# Substitutions in a minibinder against a bacterial ferredoxin

The target was a bacterial ferredoxin: MALKIIEECISCGACEPECPNGAISEAEDIYVIDPGHCTECYGFYTTQQCADVCPVEACVKDDKYPETAAELKEKFLSLYPDGHLENTDKWKPPTL

The starting minibinder was: PPKVNKAKLLKFFLRLAGGNAKKAKKYFDKIVKLIEAADSKKGRKEVRKTFRKMRKAIKKDLQ

Structure prediction before any mutation:
Amino acid sequence: MALKIIEECISCGACEPECPNGAISEAEDIYVIDPGHCTECYGFYTTQQCADVCPVEACVKDDKYPETAAELKEKFLSLYPDGHLENTDKWKPPTL
Amino acid sequence: PPKVNKAKLLKFFLRLAGGNAKKAKKYFDKIVKLIEAADSKKGRKEVRKTFRKMRKAIKKDLQ
Repeated sequence: MALKIIEECISCGACEPECPNGAISEAEDIYVIDPGHCTECYGFYTTQQCADVCPVEACVKDDKYPETAAELKEKFLSLYPDGHLENTDKWKPPTL
Repeated sequence: PPKVNKAKLLKFFLRLAGGNAKKAKKYFDKIVKLIEAADSKKGRKEVRKTFRKMRKAIKKDLQ
């Protein structure tokens, strides 16, 4: 599905500006990721920028709804019909 | 206490403070002390509240 933010979050806000899809916003207690807009950075970067920057490792994969690279490509093109895919040959799925 | 990557946290404060190392260190030291004192879910909520206040104060300082 997407990455998710777990209760380890300390509401620092580091992840929000790093998301290329604008999928991260501040909620009542912690930050939240909109799963409909998260591509796990597929089409933008080789790794998940929110997970890379988080000081408490609160940005983790959502095992409930795993998405393949092919599914993420379709998601990217649905979100950005005129978009240009980047770094897809080196893209790696989340490990947390 | 929650495990925190201090290098990532300091890098975050440097960005938030517009590269001002003295301001970044001041806020970093304050939040690290709070995180190290936290030992529960209640402690995490206190860290979150303080971090929200800190972000607002840092934005004001940059104006």

None of these binders was made or tested; all structures and binding outcomes are predictions.

## 1. F51D, R55A

In the binder's third helix, Phe51 rested against target Ile10, Ser11 and Cys12. Binder Arg55 formed a salt bridge with target Glu26 and hydrogen bonds to Tyr31 and the Ser11 and Cys12 backbone. The variant was predicted to bind less tightly than its parent, the starting design. Asp51 hydrogen-bonded to the target's Cys12 backbone, while Ala55 made no lasting contact. Losing the arginine's network probably hurt, though the aspartate may have too.

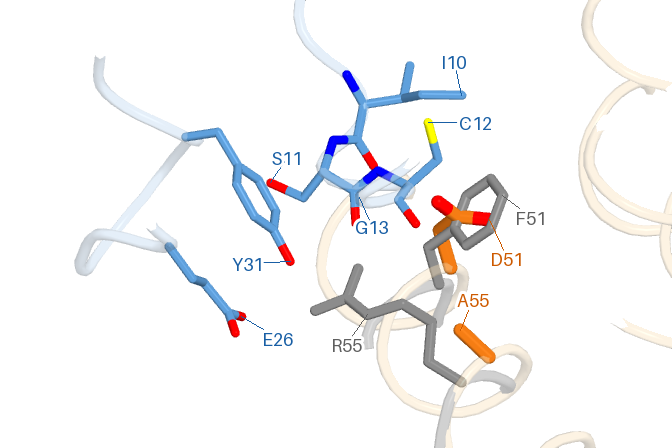
F51D and R55A near target Ile10, Cys12, Glu26 and Tyr31, with old side chains gray, new ones orange and target residues blue. These views use one predicted model apiece and draw its polar contacts as dashes; the discussion ignores those that don't recur across predictions.

## 2. F51A, R52V

Binder Phe51 covered target Ile10 to Cys12, and binder Arg52 hydrogen-bonded to the target's Asp29 backbone. Predicted affinity stayed level, and the parent was retained. Ala51 and Val52 only grazed the target, suggesting that neither original side chain was essential.

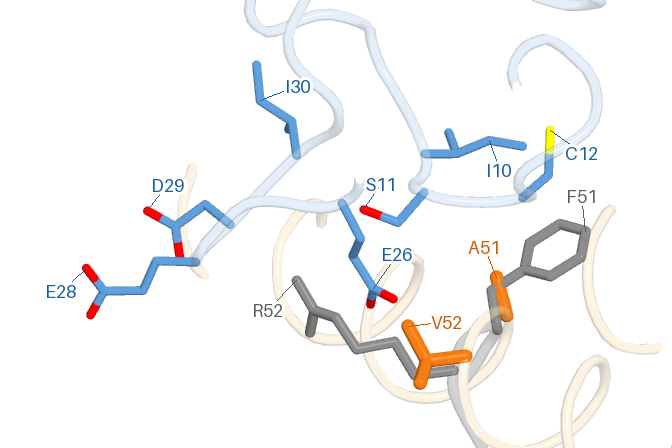
F51A and R52V near target Ile10, Ser11, Cys12, Glu26 and Asp29.

## 3. V4W, K8W

Binder Val4, in the opening loop, touched target Pro55 and Val56. Lys8, in the binder's first helix, touched target Pro55 and hydrogen-bonded to the Asp52 backbone. Owing to these substitutions, the modelled complex weakened. Trp4 met target Pro55 and Trp8 reached target Ala14 and Val53, but binder Asn5 and Leu9 lost their hold on that proline, perhaps displaced by the bulky rings.

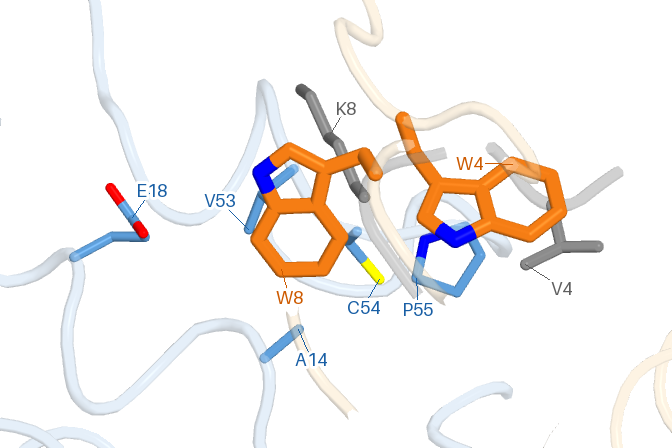
V4W and K8W near target Ala14, Val53 and Pro55, with the parent overlaid on the new pose.

## 4. V4I, I31Y, T50V, R55V

Binder Val4 touched target Pro55 and Val56, and binder Arg55 held its polar network; the binder's Ile31 and Thr50 had no steady partners. Modelled with the target, the variant seemed a weaker binder. Tyr31 of the binder reached target Ile10, but Ile4 and Val55 made only glancing contact and Val50 none. The missing arginine was again a plausible cause.

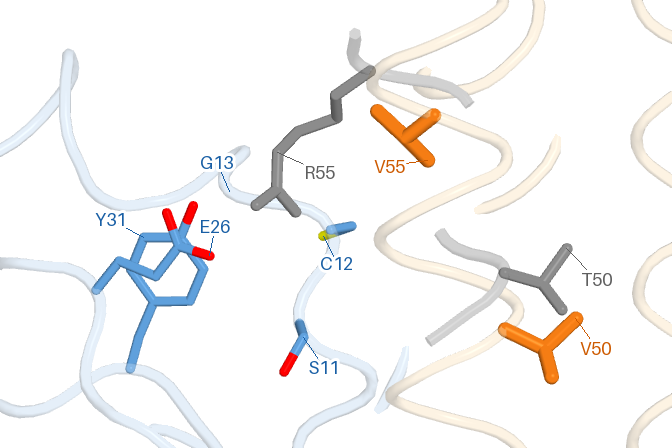
R55V and T50V with target Ser11, Cys12, Glu26 and Tyr31.

## 5. K8R, R44Q

Binder Lys8 bonded to the target's Asp52 backbone, while Arg44, in the binder's third helix, held target Glu7 by a salt bridge and a backbone hydrogen bond. The variant was predicted to bind about as tightly as the parent and was not kept. Arg8 hydrogen-bonded to the target backbone at Ala51, Asp52 and Cys54, whereas Gln44 only brushed target Glu7 and Glu8. Either the effects cancelled or both were small.

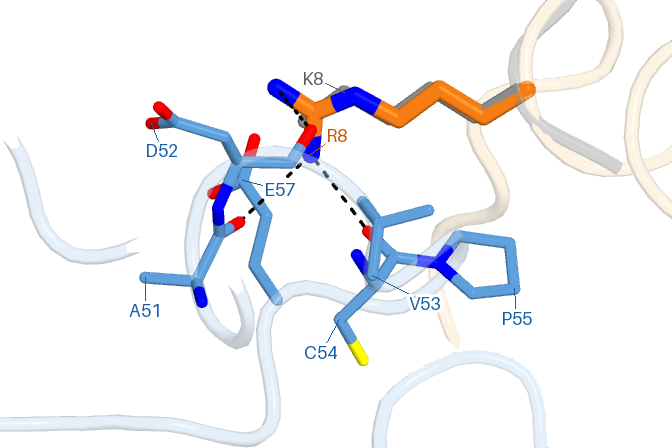
K8R near target Ala51, Asp52, Cys54 and Pro55.

## 6. N5Q, K8R, L9D, R55M

Binder Asn5, Lys8 and Leu9 gathered around target Pro55, and binder Arg55 bridged to target Glu26. The result was a large loss of predicted affinity. No reliable pose emerged, so the new contacts were unknown. Putting a charge beside the nonpolar proline while removing the arginine may have undermined both ends of the interface.

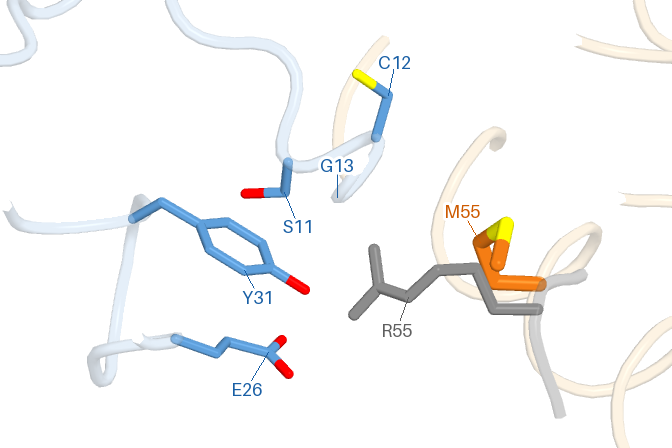
R55M with target Ser11, Cys12, Glu26 and Tyr31.

## 7. K45R

Lys45, in the binder's third helix, formed a salt bridge with target Asp29. With K45R, the modelled complex held as before, and the parent stayed. Arg45 made the same bridge, so either positive side chain apparently served.

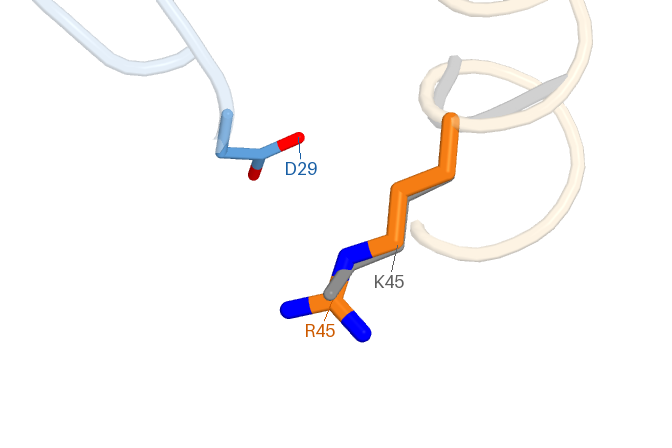
K45R beside target Asp29.

## 8. R44E

Binder Arg44 engaged both the side chain and backbone of target Glu7. In the model, the charge-reversed variant seemed no different as a binder and was not kept. Glu44 had no lasting target contact, which suggested that the original bridge contributed little, as is common for ion pairs exposed to water.

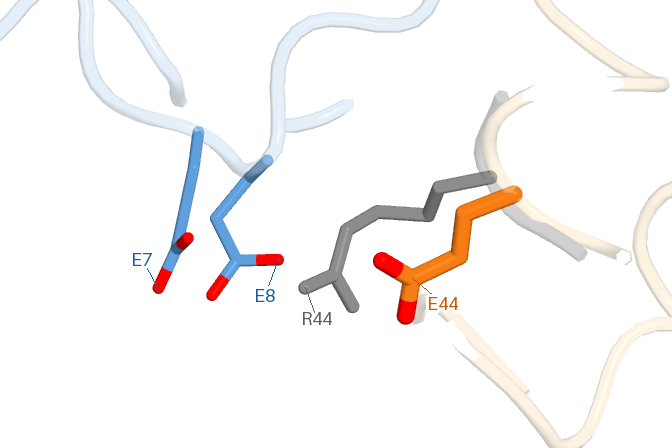
R44E with target Glu7 and Glu8.

## 9. K3Y, N5E, K41E, F51Y

Binder Lys3 skimmed target Pro55 and Val56, and binder Lys41 skimmed target Glu7. Binder Asn5 shared a backbone hydrogen bond with target Pro55, while Phe51 covered target Ile10 to Cys12. The variant was predicted to bind less tightly than the parent. Its placement was uncertain, but the added negative charge may have been repelled by this acidic target.

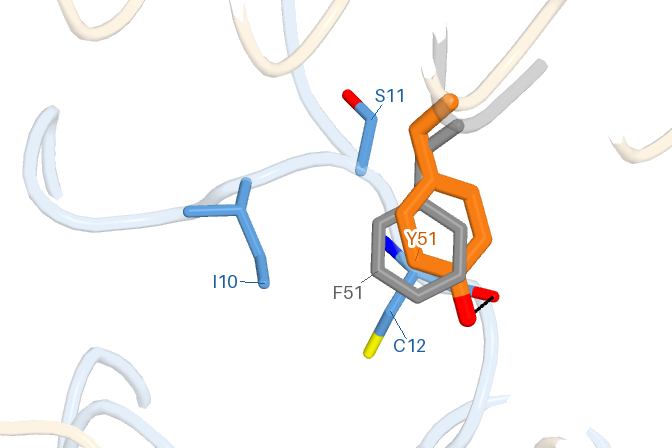
F51Y with target Ile10, Ser11 and Cys12.

## 10. K3Q, L9S, F51R, R52M

Binder Lys3 grazed target Pro55 and Leu9 leaned on it; binder Phe51 and Arg52 met the target's Ile10 to Cys12 stretch and Asp29, respectively. Predicted affinity fell sharply. The model gave no dependable pose, but turning the hydrophobic residues at binder positions 9 and 51 polar was a plausible cause.

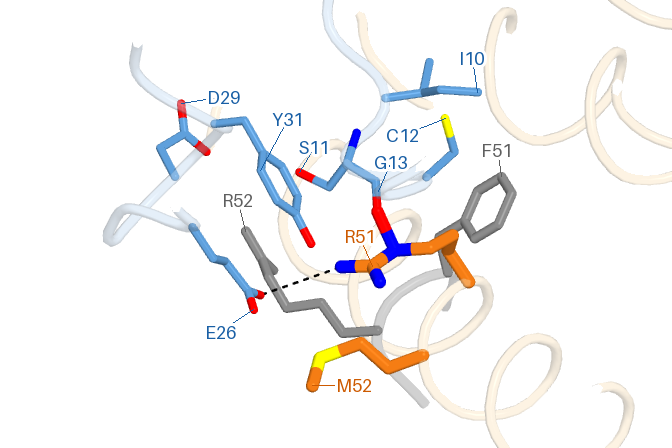
F51R and R52M with target Ile10, Cys12, Glu26 and Asp29.

## 11. L9Y, R55Y

Binder Leu9 touched target Pro55, and binder Arg55 linked target Ser11, Cys12, Glu26 and Tyr31. With both tyrosines in place, the predicted complex weakened. The binder shifted: Tyr9 spread over target Cys12, Ala14 and Pro55, Tyr55 found no steady partner, and binder Asn5 lost its backbone bond. New polar contacts from binder Lys3 and Lys8 apparently did not compensate.

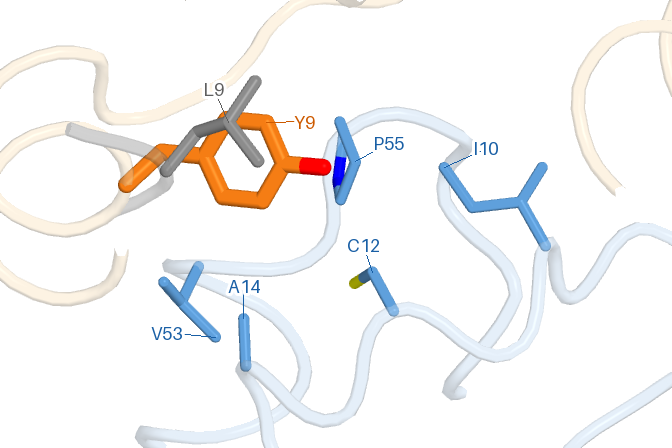
L9Y near target Cys12, Ala14 and Pro55, with the parent overlaid on the new pose.

## 12. F12V

Phe12, in the binder's first helix, lay against target Cys12, Gly13 and Ala14. Modelled in the complex, the variant appeared a stronger binder and became the parent. Val12 touched only target Cys12, so added contact did not explain the gain. A smaller aliphatic side chain may have fitted more comfortably against this target loop.

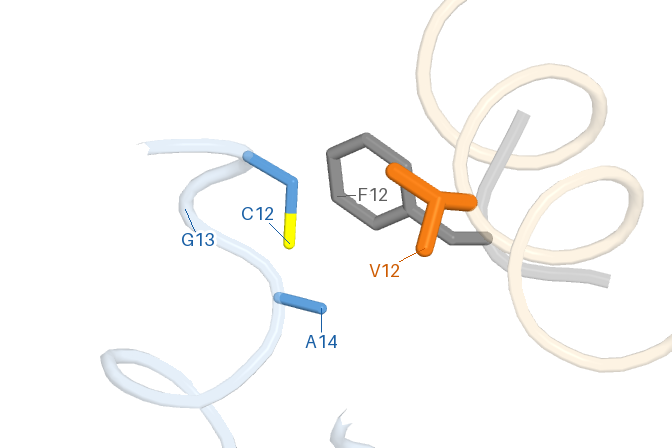
F12V beside target Cys12, Gly13 and Ala14.

## 13. V12I, K45N

In the new parent, binder Val12 touched target Cys12, and Lys45 scarcely reached target Asp29. The variant was expected to bind about as tightly as the parent and was set aside. Ile12 extended to target Ala14 and Pro55, while Asn45 had no steady contact. Position 12 seemed to tolerate a slightly larger aliphatic group.

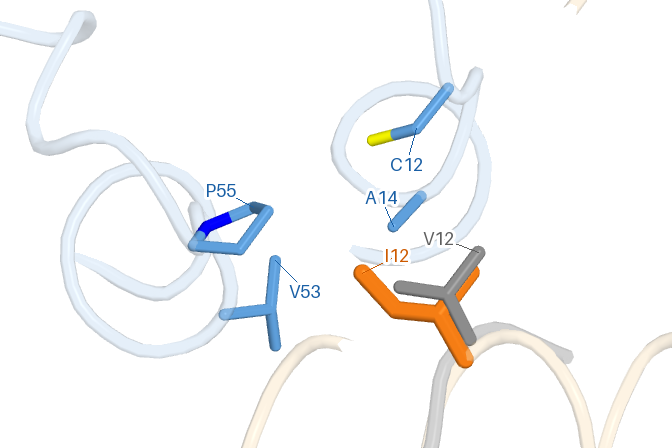
V12I near target Cys12, Ala14, Val53 and Pro55.

## 14. K45Y

Binder Lys45 made only a faint contact with target Asp29. Predicted affinity was on a par with the parent, which remained. Tyr45 lay against target Asp29, and binder Arg44 lost its hydrogen bond to target Glu7. A positive charge at position 45 appeared unnecessary.

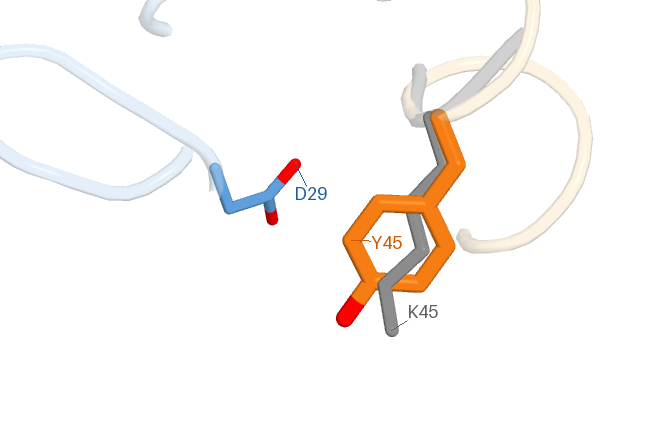
K45Y beside target Asp29.

## 15. N5I, F51M

Binder Asn5 bonded to target Pro55, and binder Phe51 covered target Ile10 to Cys12. Owing to this pair, the modelled complex strengthened, and both were carried forward. Ile5 kept the hydrogen bond, which needed only its backbone, and added contact with target Glu57. Met51 settled on target Ser11 and Cys12, perhaps conforming better than a rigid ring, although neither substitution was tried alone.

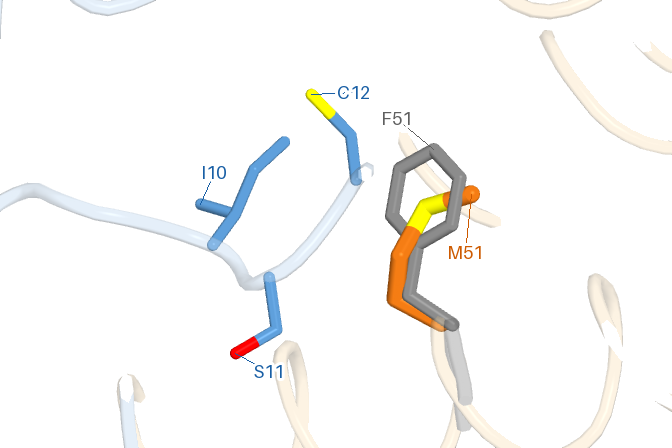
F51M near target Ile10, Ser11 and Cys12.

## 16. K3H, I5N, K45R, D61E

In this parent, binder Lys3 brushed target Pro55 and Val56, Ile5 touched target Pro55 and Glu57, Lys45 bridged to target Asp29, and Asp61 had no steady partner. The modelled variant seemed a stronger binder and became the parent. Restored Asn5 kept the backbone bond, His3 and Arg45 only grazed the target, and Glu61 stayed free. These contacts did not explain the gain, but isoleucine at position 5 looked dispensable.

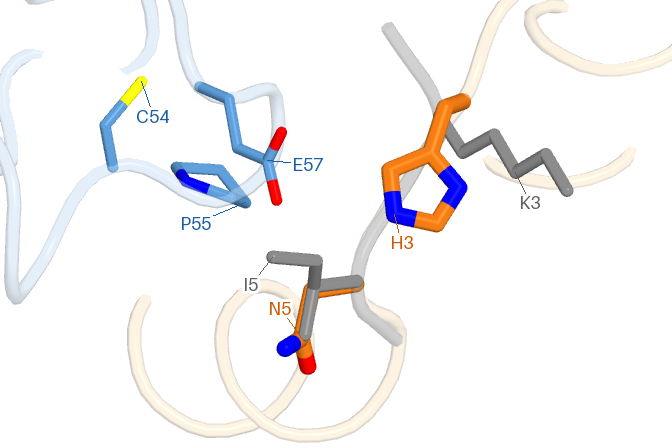
I5N and K3H near target Cys54, Pro55 and Glu57.

## 17. N5W, R15Q, M51Q, R55L

Binder Asn5 held target Pro55 and Met51 covered target Ile10 to Cys12, while binder Arg15 and Arg55 paired with target Glu18 and Glu26, respectively. The variant was predicted to bind far less tightly than the parent. It could not be placed with confidence. Removing salt bridges and a hydrophobic contact together probably cost too much.

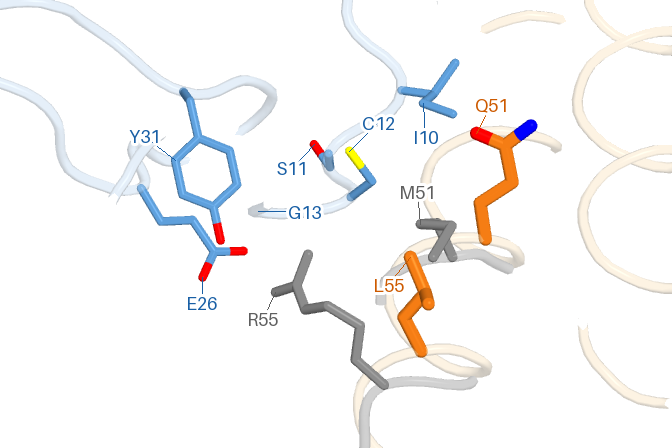
R55L and M51Q near target Ile10, Cys12, Glu26 and Tyr31, with the variant overlaid on the parent's pose.

## 18. R15F, R44K

Binder Arg15 and Arg44 formed salt bridges with target Glu18 and Glu7, respectively. After these substitutions, the predicted complex was about as stable as before, and the parent stood. Phe15 lacked a steady contact, Lys44 switched to target Glu8, and binder Val12 reached target Pro55. The bridge to target Glu18 thus seemed expendable.

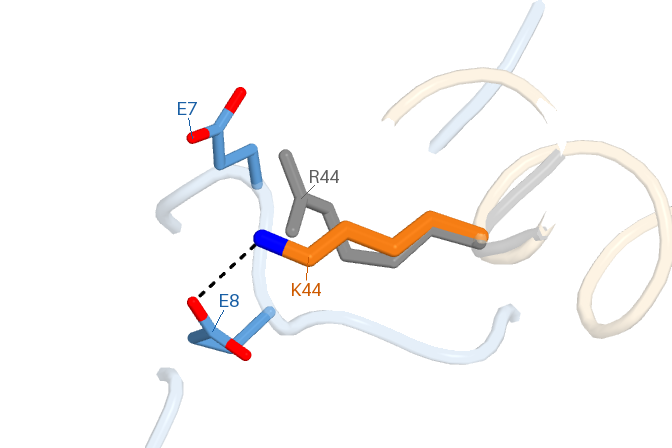
R44K with target Glu7 and Glu8.

## 19. F28H, K59A

Neither Phe28, in the binder's second helix, nor Lys59, in its third, had a lasting target contact. Modelled with the target, the variant appeared a stronger binder and was kept. His28 and Ala59 made no steady contact either, leaving the gain unexplained; an indirect effect on the binder's helices was possible.

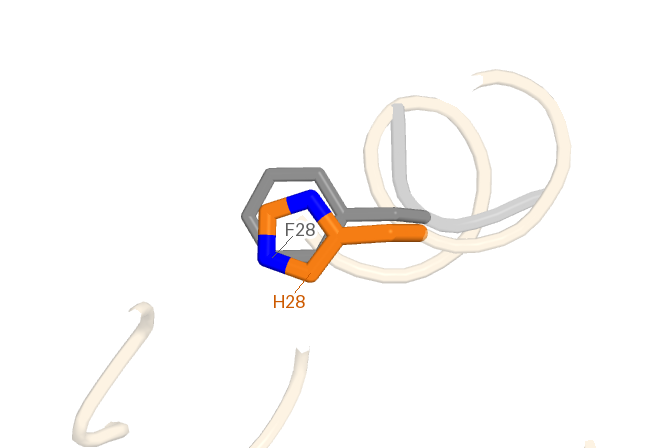
F28H, with no target residue near enough to be drawn.

## What this target wants from a binder

The best design was variant 19, which carried K3H, F12V, F28H, K45R, F51M, K59A and D61E and was predicted to bind far better than the start: PPHVNKAKLLKVFLRLAGGNAKKAKKYHDKIVKLIEAADSKKGRREVRKTMRKMRKAIAKELQ

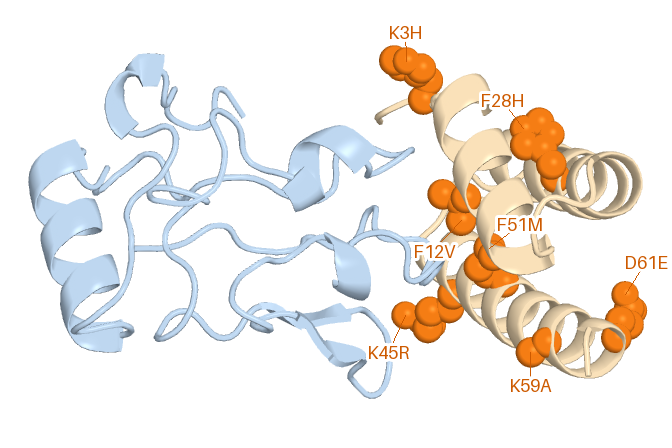
The whole final complex, with the target pale blue, the binder pale orange and side chains that differ from the start as orange spheres.

The confidently predicted interface centered on two target loops. Along target Ile10 to Ala14, the predictions favored modest nonpolar side chains: valine over phenylalanine at binder position 12 and, less certainly, methionine at 51, with binder Ile35 and Val47 also against target Ile10. Around target Pro55, they favored keeping binder Val4, Lys8, Leu9 and the backbone hydrogen bond from position 5.

Among polar contacts, the predictions favored arginine at binder position 55, reaching target Ser11, Glu26 and Tyr31. Every variant lacking it fared worse, although it was never replaced alone. Binder Arg48 bonded to the target backbone at Glu7 and Cys9 but was never varied. Binder positions 15, 44, 45 and 52 tolerated losing their charge.

The predictions argued against bulky aromatics at binder positions 4, 8 and 9, and against polar or charged residues at 9 and 51, though each of these warnings came from combined substitutions.